# Designing an antibody against a DUF559 domain

The target is a DUF559 domain-containing protein from an unclassified Ignavibacteriota bacterium; the sequence may represent just one domain.

Target sequence: MKFIPYNTELKLRARELRKRLTKAERKIWADFLSSLNIPIKRQKVLDNYIVDFYCSKAKLVIEVDGDSHSTKDGIEYDEHRTAVLESFGLEVIRFTNDEVLFEFNKVQDTIIEKIASKAGIGIEELI

The site is largely helical, spanning residues 18–31 and 96–103 along with Arg42. The binder is an antibody Fv, initially with no reliably placed binding pose.

Starting design: VH: DVKLVESGGGLVKLGGSLKLSCAASGFTFSDYIMSWVRQTPEKRLELVAVISGRAGYTYYPDTVKGRFTISRDNAQNTLYLQMSSLKSEDTALYYCARYKSEDSGALDYWGQGTTLTVSS VL: DVVMTQTPLSLPVSLGDQASISCRSSQSLEYFGDVMELHWYLQKPGQSPKLLIYKASNRDSGVPDRFSGSGSGTDFTLKISRVEAEDLGVYFCSQDRDMRPTFGGGTKLEIK

Structure prediction before any mutation:
């Protein structure tokens, strides 16, 4: 496997993050996102950020919140990160770990509606 | 030190009601998913109810759904299980148990349990 | 629901023996191959269960290194390299793939 010289640190960090995914992140991928009829990337490098899930066709970033998102510094970081991603024409939607683990059907419905609307395809084509 | 102390068990007739309590100390109670797990006379362990740290989400297996209600008082560090329409198969030792983290359902601390006996 | 099957139901040993307990799940317990949502508990006589091993192979705090867990997918093993008197009791495996634990039927480790 070849390293890309300048982006090697971000790609290595993305690989390490995939090994340390939360249970909620693993569940939403394994039980839902990986089976959609539209490409979804995991731990995608966008600008100077690594996002949990990315659908390029829908211009959609999907985030599952971790513990770092609950601190004041984490909140300020997330707000700036979201503003940068939105400046590229991306929409960011967020779910808590509890929503994914305990309200999974609602999470699925929200994501399906958002992707179908933004990508301009029927829901039945996406499932 | 993490400590969980159950109370409120006893002898109840078929169709009766009983409320269990679990006093928690030694940790930030509101940060943890909490559960009730019962051990039957045959020594089998069964999850009975789960509640998220902020009490926004609950779960019940079909065997108790609609009859049992888990709740918590984060100001008093107390977990509850309200039981109604009790059946003979509800006879068990009821444990209060803590999830290891929001990311793991390994149960890292258990109370000593309180016994419910349902008599005919 | 994920059904957990333990063997043997009873395991008589002499102190100092090696012991091996098997746990099988009705569904795979791995996401991405690296994380196994399988846990082990010990319930000593007259006590509540205590967490021993989490995520198949990680010893909980204070658990002696004579305990080791292994396995993947649907097949898991708990090993005790040298059984001591304090290890006697009932061992339970448990899964929490969806944060909804289910438990094996238990294995009683007892003196011959």
């Amino acid at each position: 496997m070849k390293f890309i010289p300048y982006n090697t640190e971000l790609k290595l960090r993305a690989r390490e993050l995939r090994k340390r995914l939360t249970k909620a992140e693993r569940k939403i991928w394994a039980d839902f996102l990986s089976s959609l009829n539209i490409p979804i990337k995991r731990q995608k490098v966008l600008d100077n950020y690594i996002v949990d899930f990315y659908c390029s066709k829908a211009k959609l970033v999907i985030e599952v919140d971790g513990d770092s998102h609950s601190t004041k510094d984490g909140i300020e970081y997330d707000e700036h990160r979201t503003a940068v991603l939105e400046s590229f024409g991306l929409e960011v939607i967020r779910f808590t770990n509890d929503e994914v683990l305990f309200e999974f059907n609602k999470v699925q419905d929200t994501i399906i509606e958002k992707i179908a609307s933004k990508a301009g395809i029927g829901i039945e084509e996406l499932i | 030190d993490v400590k969980l102390v159950e109370s409120g068990g006893g002898l109840v007739k078929l169709g009766g009601s009983l409320k269990l309590s679990c006093a928690a100390s030694g940790f930030t109670f509101s940060d943890y998913i909490m559960s009730w797990v019962r051990q039957t006379p045959e020594k089998r362990l069964e999850l009975v109810a789960v509640i998220s740290g902020r009490a926004g989400y609950t779960y019940y297996p079909d065997t108790v759904k609609g009859r049992f209600t888990i709740s918590r008082d984060n100001a008093q560090n107390t977990l509850y299980l309200q039981m109604s329409s009790l059946k003979s198969e509800d006879t068990a030792l009821y444990y209060c148990a803590r999830y290891k983290s929001e990311d793991s359902g390994a149960l890292d601390y258990w109370g000593q349990g309180t016994t419910l006996t349902v008599s005919s | 629901d994920v059904v957990m099957t333990q063997t043997p139901l009873s395991l008589p040993v002499s102190l100092g023996d090696q012991a091996s307990i098997s746990c099988r799940s009705s569904q795979s317990l791995e996401y991405f191959g690296d994380v196994m949502e399988l846990h082990w508990y010990l319930q000593k006589p007259g006590q509540s269960p205590k967490l021993l091993i989490y995520k198949a192979s990680n010893r909980d705090s204070g658990v002696p290194d004579r305990f080791s867990g292994s396995g993947s997918g649907t097949d898991f093993t708990l090993k005790i390299s040298r059984v001591e008197a304090e290890d006697l009791g009932v061992y339970f495996c448990s899964q929490d793939r969806d944060m909804r634990p289910t438990f094996g039927g238990g294995t009683k480790l007892e003196i011959k």

H: and L: mark the antibody's heavy and light chains, each numbered sequentially; unprefixed residues belong to the target. All structures and effects here are model predictions, untested in the laboratory. Each design mutates the baseline, the best design up to that point.

## Design 1

Q: With no starting contacts to go on, what do H:S52D (CDR-H2) and L:Y31S (CDR-L1) do?

A: The design is predicted to bind more weakly, so the baseline stays. Its pose is also uncertain, leaving no contacts to explain the decline.

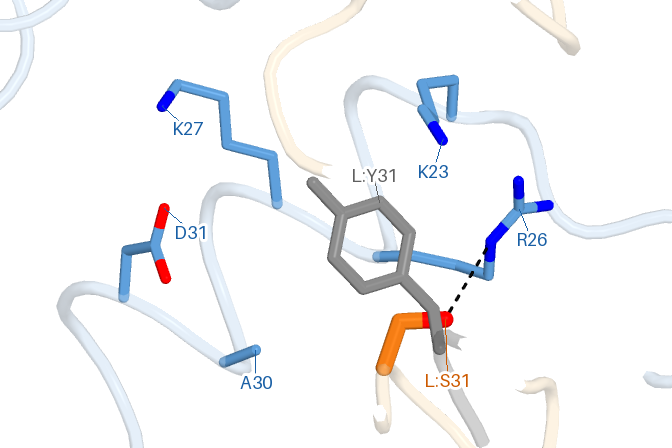
L:Y31S near Lys23, Arg26 and Lys27, with the old side chain gray, the new one orange and target residues blue. Here and below, any dashes link polar atoms that lie close in one sampled model; the discussion ignores those that don't recur across predictions.

## Design 2

Q: Neither H:Tyr57 (CDR-H2) nor L:Met99 (CDR-L3) has an established partner. What follows from H:Y57K and L:M99I?

A: The pair is predicted to improve binding and becomes the baseline. A defined pose emerges: H:Lys57 lies against Phe102 and forms a salt bridge with Glu103, while L:Ile99 contacts Lys23, Leu101 and Phe102. Charge pairing beside a hydrophobic patch may anchor the antibody.

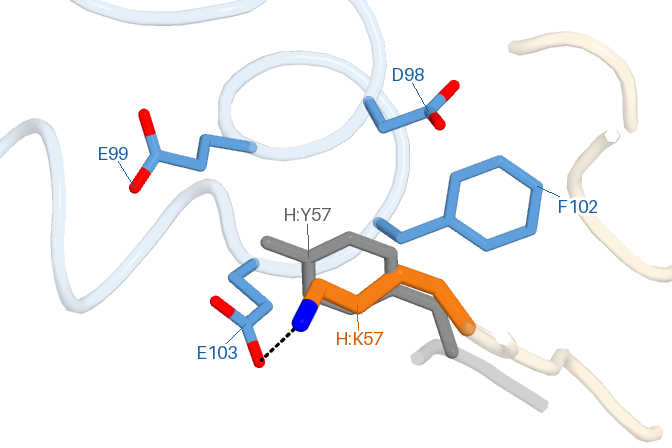
H:Y57K beside Asp98, Glu99, Phe102 and Glu103.

## Design 3

Q: H:Val50 rests on Phe102, and L:Lys55 (CDR-L2) sits near the similarly charged Arg26. How do H:V50F and L:K55L fare?

A: The predicted effect is strongly negative, and both are dropped. The pose becomes uncertain. Perhaps the larger ring crowds Phe102, outweighing any relief of repulsion.

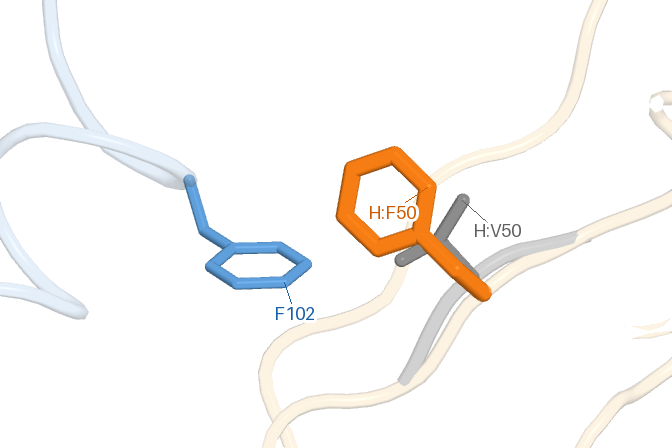
H:V50F near Phe102, overlaid on the earlier pose.

## Design 4

Q: L:Glu37 forms salt bridges with Lys23 and Arg26. L:Arg97 pairs with Asp31 and makes a backbone hydrogen bond to Lys23, while L:Arg100 grazes Leu101. What about L:E37R, L:R97L and L:R100L?

A: This design scores far below the baseline and is discarded. No dependable pose remains, plausibly because the salt bridges vanish and L:Arg37 would face positive charges.

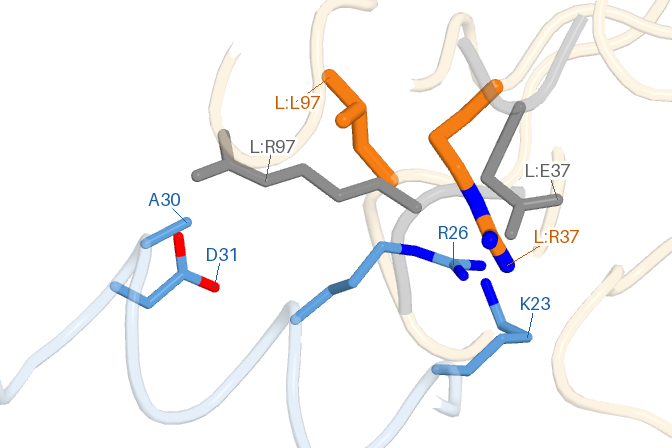
L:E37R and L:R97L near Lys23, Arg26 and Asp31, overlaid on the earlier pose.

## Design 5

Q: H:Ile51 brushes Phe102, and H:Ser104 (CDR-H3) brushes Lys23. What happens with H:I51F and H:S104R?

A: They are predicted to impair binding severely and are not kept. The antibody cannot be placed reliably. Added bulk, or positive charge near Lys23, could be responsible.

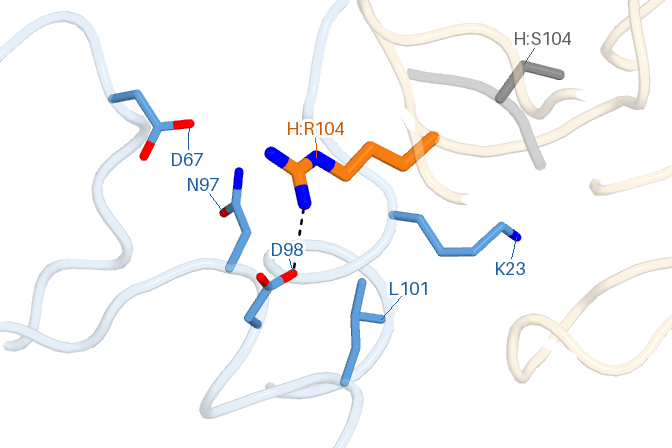
H:S104R near Lys23, Asn97 and Asp98.

## Design 6

Q: H:Ser52 contacts Asp98 and Phe102, H:Gly105 skims Lys23, and L:Phe32 lies against Leu21, Arg26, Trp29 and Arg42. What do H:S52Y, H:G105Q and L:F32D bring?

A: The set is computed to be highly unfavorable, and the baseline holds. The pose is unresolved. Two small residues grow while a charge replaces a well-surrounded ring, and their effects cannot be separated.

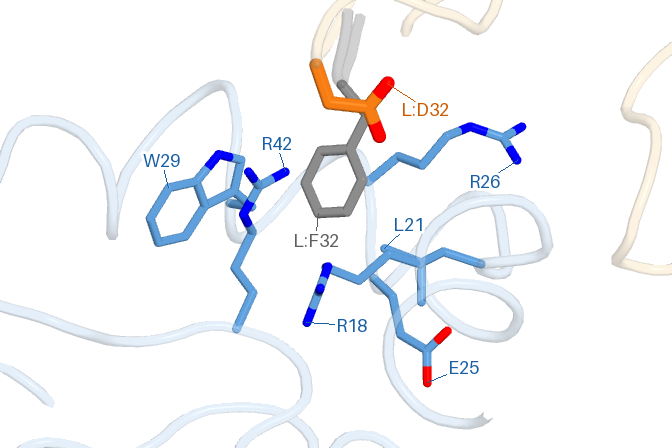
L:F32D near Leu21, Arg26, Trp29 and Arg42, overlaid on the earlier pose.

## Design 7

Q: L:Asp98 pairs with Lys27 but lies near the negative Asp31; L:Ile99 meets Lys23, Leu101 and Phe102. How do L:D98N and L:I99F compare?

A: Binding is predicted to be much weaker, so neither is retained. The pose loses definition. Neutral asparagine cannot form the Lys27 salt bridge, which may contribute.

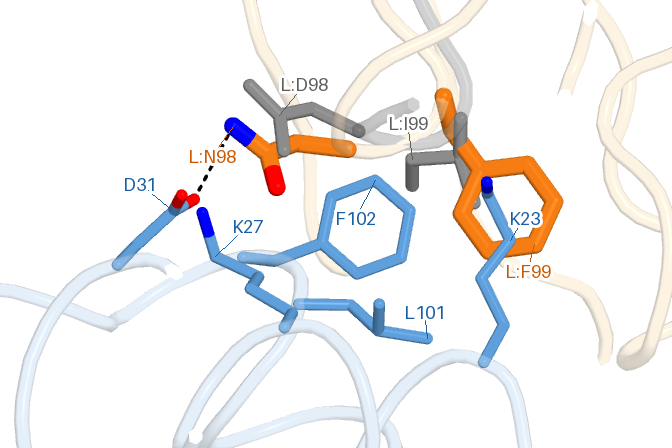
L:D98N and L:I99F near Lys27, Asp31, Leu101 and Phe102.

## Design 8

Q: H:Ile51 lightly contacts Phe102, and H:Ala55 sits against Asp98. What is the effect of H:I51V and H:A55E?

A: The predicted effect is positive, giving a new baseline. H:Val51 still grazes Phe102. H:Glu55 hydrogen-bonds to Thr96, and H:Lys57 gains contact with Asp98 and Glu99. These additions may outweigh the repulsion between H:Glu55 and Asp98 and a lost backbone bond between H:Glu102 and Lys23.

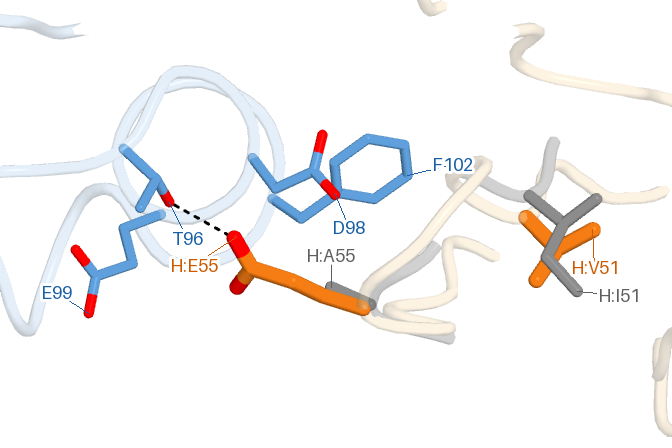
H:A55E and H:I51V near Thr96, Asp98 and Phe102.

## Design 9

Q: H:Glu102 hydrogen-bonds to Asn97, while L:Tyr31 touches Arg26 and Ala30. Where do H:E102Y and L:Y31L lead?

A: The design is predicted to bind more tightly, and both mutations carry forward. H:Tyr102 lies along Asn97, Asp98 and Leu101, hydrogen-bonding to Asp98. L:Leu31 meets Lys23, Arg26 and Lys27. Tyrosine probably suits this mixed polar and hydrophobic patch, while leucine can nestle against the basic residues' long carbon chains.

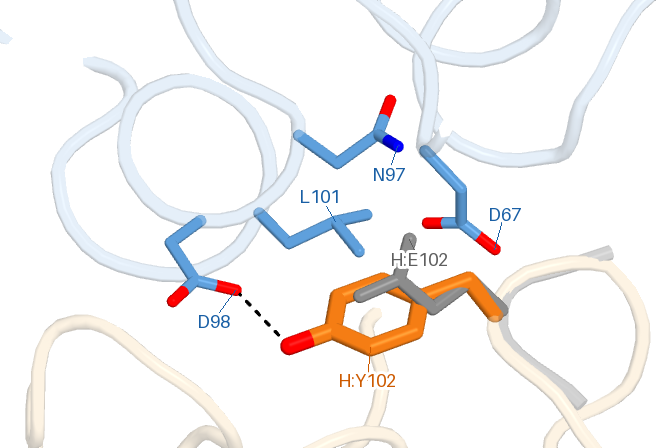
H:E102Y beside Asn97, Asp98 and Leu101.

## Design 10

Q: L:Glu30 has no consistent partner, L:Phe32 occupies the Trp29 patch, and L:Ile99 contacts Lys23, Leu101 and Phe102. What do L:E30Q, L:F32G and L:I99Y do?

A: The predicted effect is roughly neutral, and the baseline stands. L:Gln30 stays unengaged, L:Tyr99 keeps the same partners, and L:Gly32 only skims Arg26 and Ala30. New backbone hydrogen bonds, from L:Leu31 to Arg26 and L:Arg97 to Lys23, may offset losing the ring and the salt bridge between L:Asp96 and Lys23.

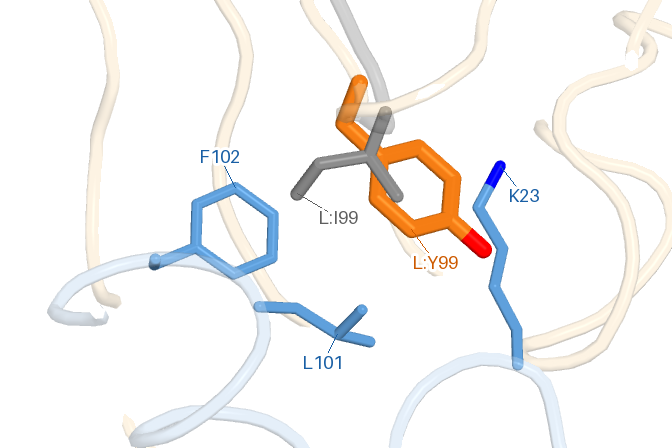
L:I99Y beside Lys23, Leu101 and Phe102.

## Design 11

Q: H:Asp103 touches Thr22 and makes a backbone hydrogen bond to Arg26. L:Phe32 occupies the Trp29 patch, and L:Gly33 has no regular contact. How do H:D103E, L:F32G and L:G33F fare?

A: The combination is computed to be favorable and becomes the baseline. L:Phe33 takes over Leu21, Arg26, Trp29 and Arg42 and adds Arg18. H:Glu103 keeps the Arg26 bond, and backbone bonds form from L:Leu31 to Arg26 and H:Tyr102 to Lys23. Glycine may let the loop seat the shifted ring better, though no mutation is tested alone.

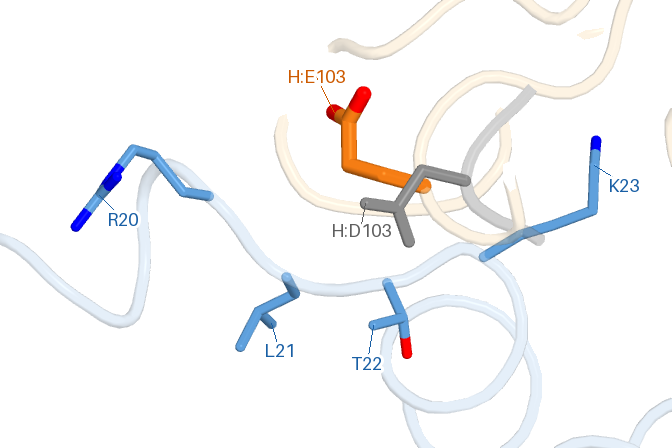
H:D103E near Leu21, Thr22 and Lys23.

## Design 12

Q: H:Lys57 pairs with Glu103, H:Tyr102 covers Asn97, Asp98 and Leu101, and L:Leu31 meets Lys23, Arg26 and Lys27. What results from H:K57Y, H:Y102S and L:L31Y?

A: It scores far below the baseline and is set aside. H:Tyr57 keeps its neighbors but lacks the salt bridge, H:Ser102 contacts Thr22 and Lys23 but leaves its former patch, and L:Tyr31 retains only Arg26. These losses probably add up.

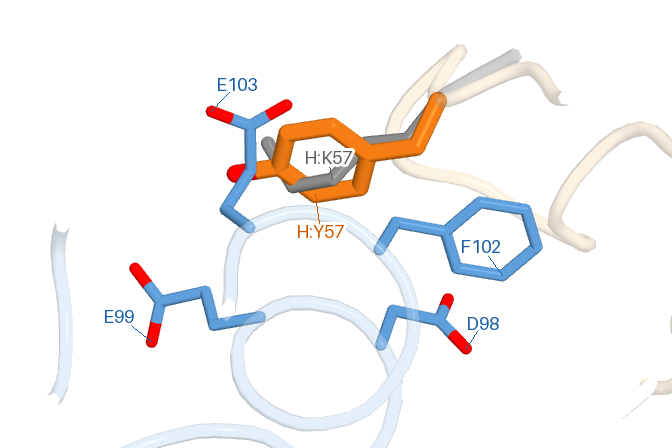
H:K57Y beside Asp98, Glu99, Phe102 and Glu103.

## Design 13

Q: H:Tyr102 hydrogen-bonds to Asp98 and touches Leu101, while H:Ser104 now has no lasting contact. What about H:Y102E and H:S104V?

A: The mutations are predicted to impair binding and are dropped. H:Val104 just reaches Lys23. H:Glu102 hydrogen-bonds to Asn97 but loses Leu101 and puts negative charge near Asp98, a likely cost.

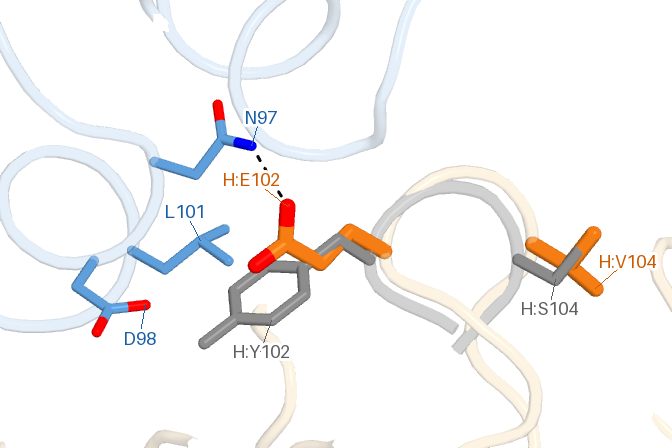
H:Y102E and H:S104V, shown with Asn97, Asp98 and Leu101.

## Design 14

Q: Neither H:Tyr99 (CDR-H3) nor L:Asp34 (CDR-L1) consistently reaches the target. What do H:Y99M and L:D34G do?

A: Predicted binding is essentially unchanged, and the baseline remains. H:Met99 brushes Lys23 and L:Gly34 stays clear, suggesting that both positions are peripheral.

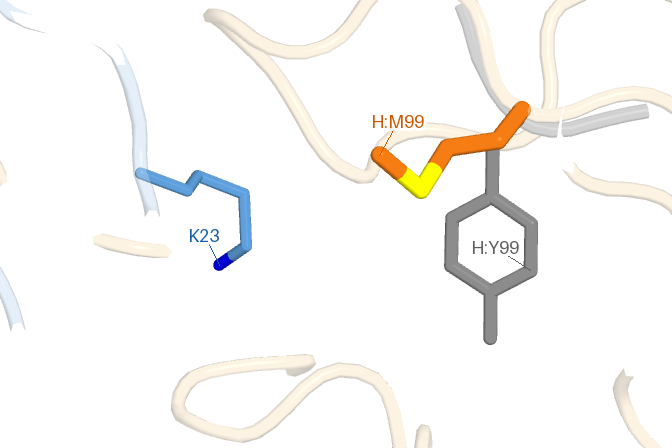
H:Y99M near Lys23.

## Design 15

Q: H:Gly53 skims Asp98, and L:Leu31 lies against Lys23, Arg26 and Lys27. How do H:G53Y and L:L31D compare?

A: The design is predicted to bind far more weakly and is not kept. H:Tyr53 hydrogen-bonds to Asp67, but H:Glu55 and H:Tyr102 no longer lie against Asp98. L:Asp31 forms a salt bridge with Arg26 while losing the backbone bond there and its Lys23 and Lys27 contacts. The new polar bonds apparently cannot replace the lost fit.

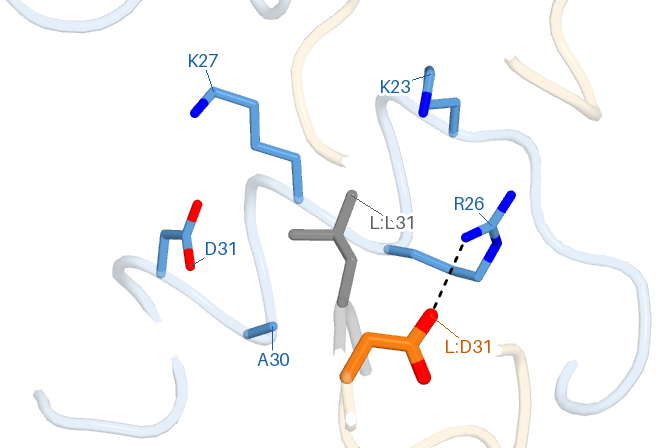
L:L31D beside Lys23, Arg26 and Lys27.

## Design 16

Q: L:Gly32 grazes Arg26 and Ala30, L:Phe33 fills the Trp29 patch, and L:Arg97 pairs with Asp31. What follows from L:G32D, L:F33W and L:R97L?

A: The predicted effect is negative, so the baseline stays. L:Asp32 gains a salt bridge with Arg42, but L:Trp33 makes no stable contact and L:Leu97 merely brushes Lys23. Losing the ring's contacts and the Asp31 pairing probably outweighs the gain.

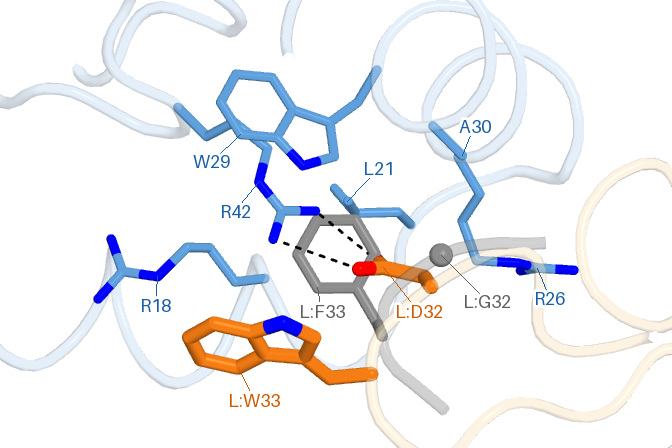
L:F33W and L:G32D near Arg26, Trp29 and Arg42.

## The resulting antibody

Design 11 is the best overall, with a confidently modelled interface and much tighter predicted binding than the start. It carries H:I51V, H:A55E, H:Y57K, H:E102Y, H:D103E, L:Y31L, L:F32G, L:G33F and L:M99I.

Final design: VH: DVKLVESGGGLVKLGGSLKLSCAASGFTFSDYIMSWVRQTPEKRLELVAVVSGREGKTYYPDTVKGRFTISRDNAQNTLYLQMSSLKSEDTALYYCARYKSYESGALDYWGQGTTLTVSS VL: DVVMTQTPLSLPVSLGDQASISCRSSQSLELGFDVMELHWYLQKPGQSPKLLIYKASNRDSGVPDRFSGSGSGTDFTLKISRVEAEDLGVYFCSQDRDIRPTFGGGTKLEIK

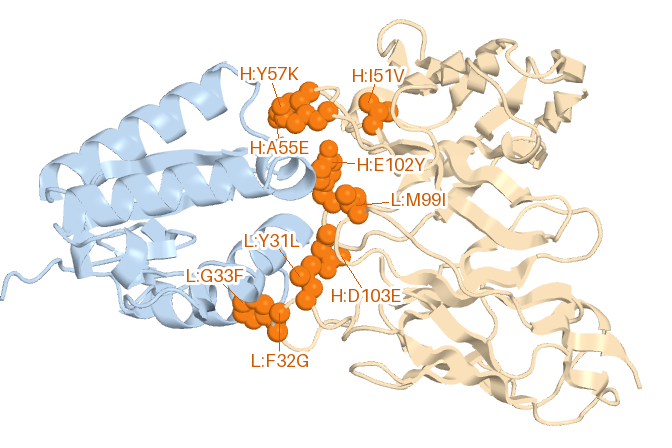
The final complex, with the target pale blue, the binder pale orange and side chains that differ from the start as orange spheres.

## What this target wants

Because mutations come in groups, each position's role is inferred. Around Asp98 and Phe102, the predictions favor compact H:Val50, H:Ser52 and H:Gly53, with H:Ile33 and H:Tyr59 also flanking Phe102. They favor hydrogen bonds from H:Glu55 to Thr96 and from aromatic H:Tyr102 to Asp98, plus a positive H:Lys57 opposite Glu103.

Around Lys23, Arg26 and Lys27, they favor acidic L:Glu37, L:Asp96 and L:Asp98, with basic L:Arg97 facing Asp31. Hydrophobic L:Leu31 and L:Ile99 fit against this stretch, and L:Phe33, following a flexible glycine, covers the Trp29 patch.

The predictions argue against bulky additions at H:50–53, glutamate or serine at H:102, removing established salt bridges, and trading broad hydrophobic contact for a single new charge pair.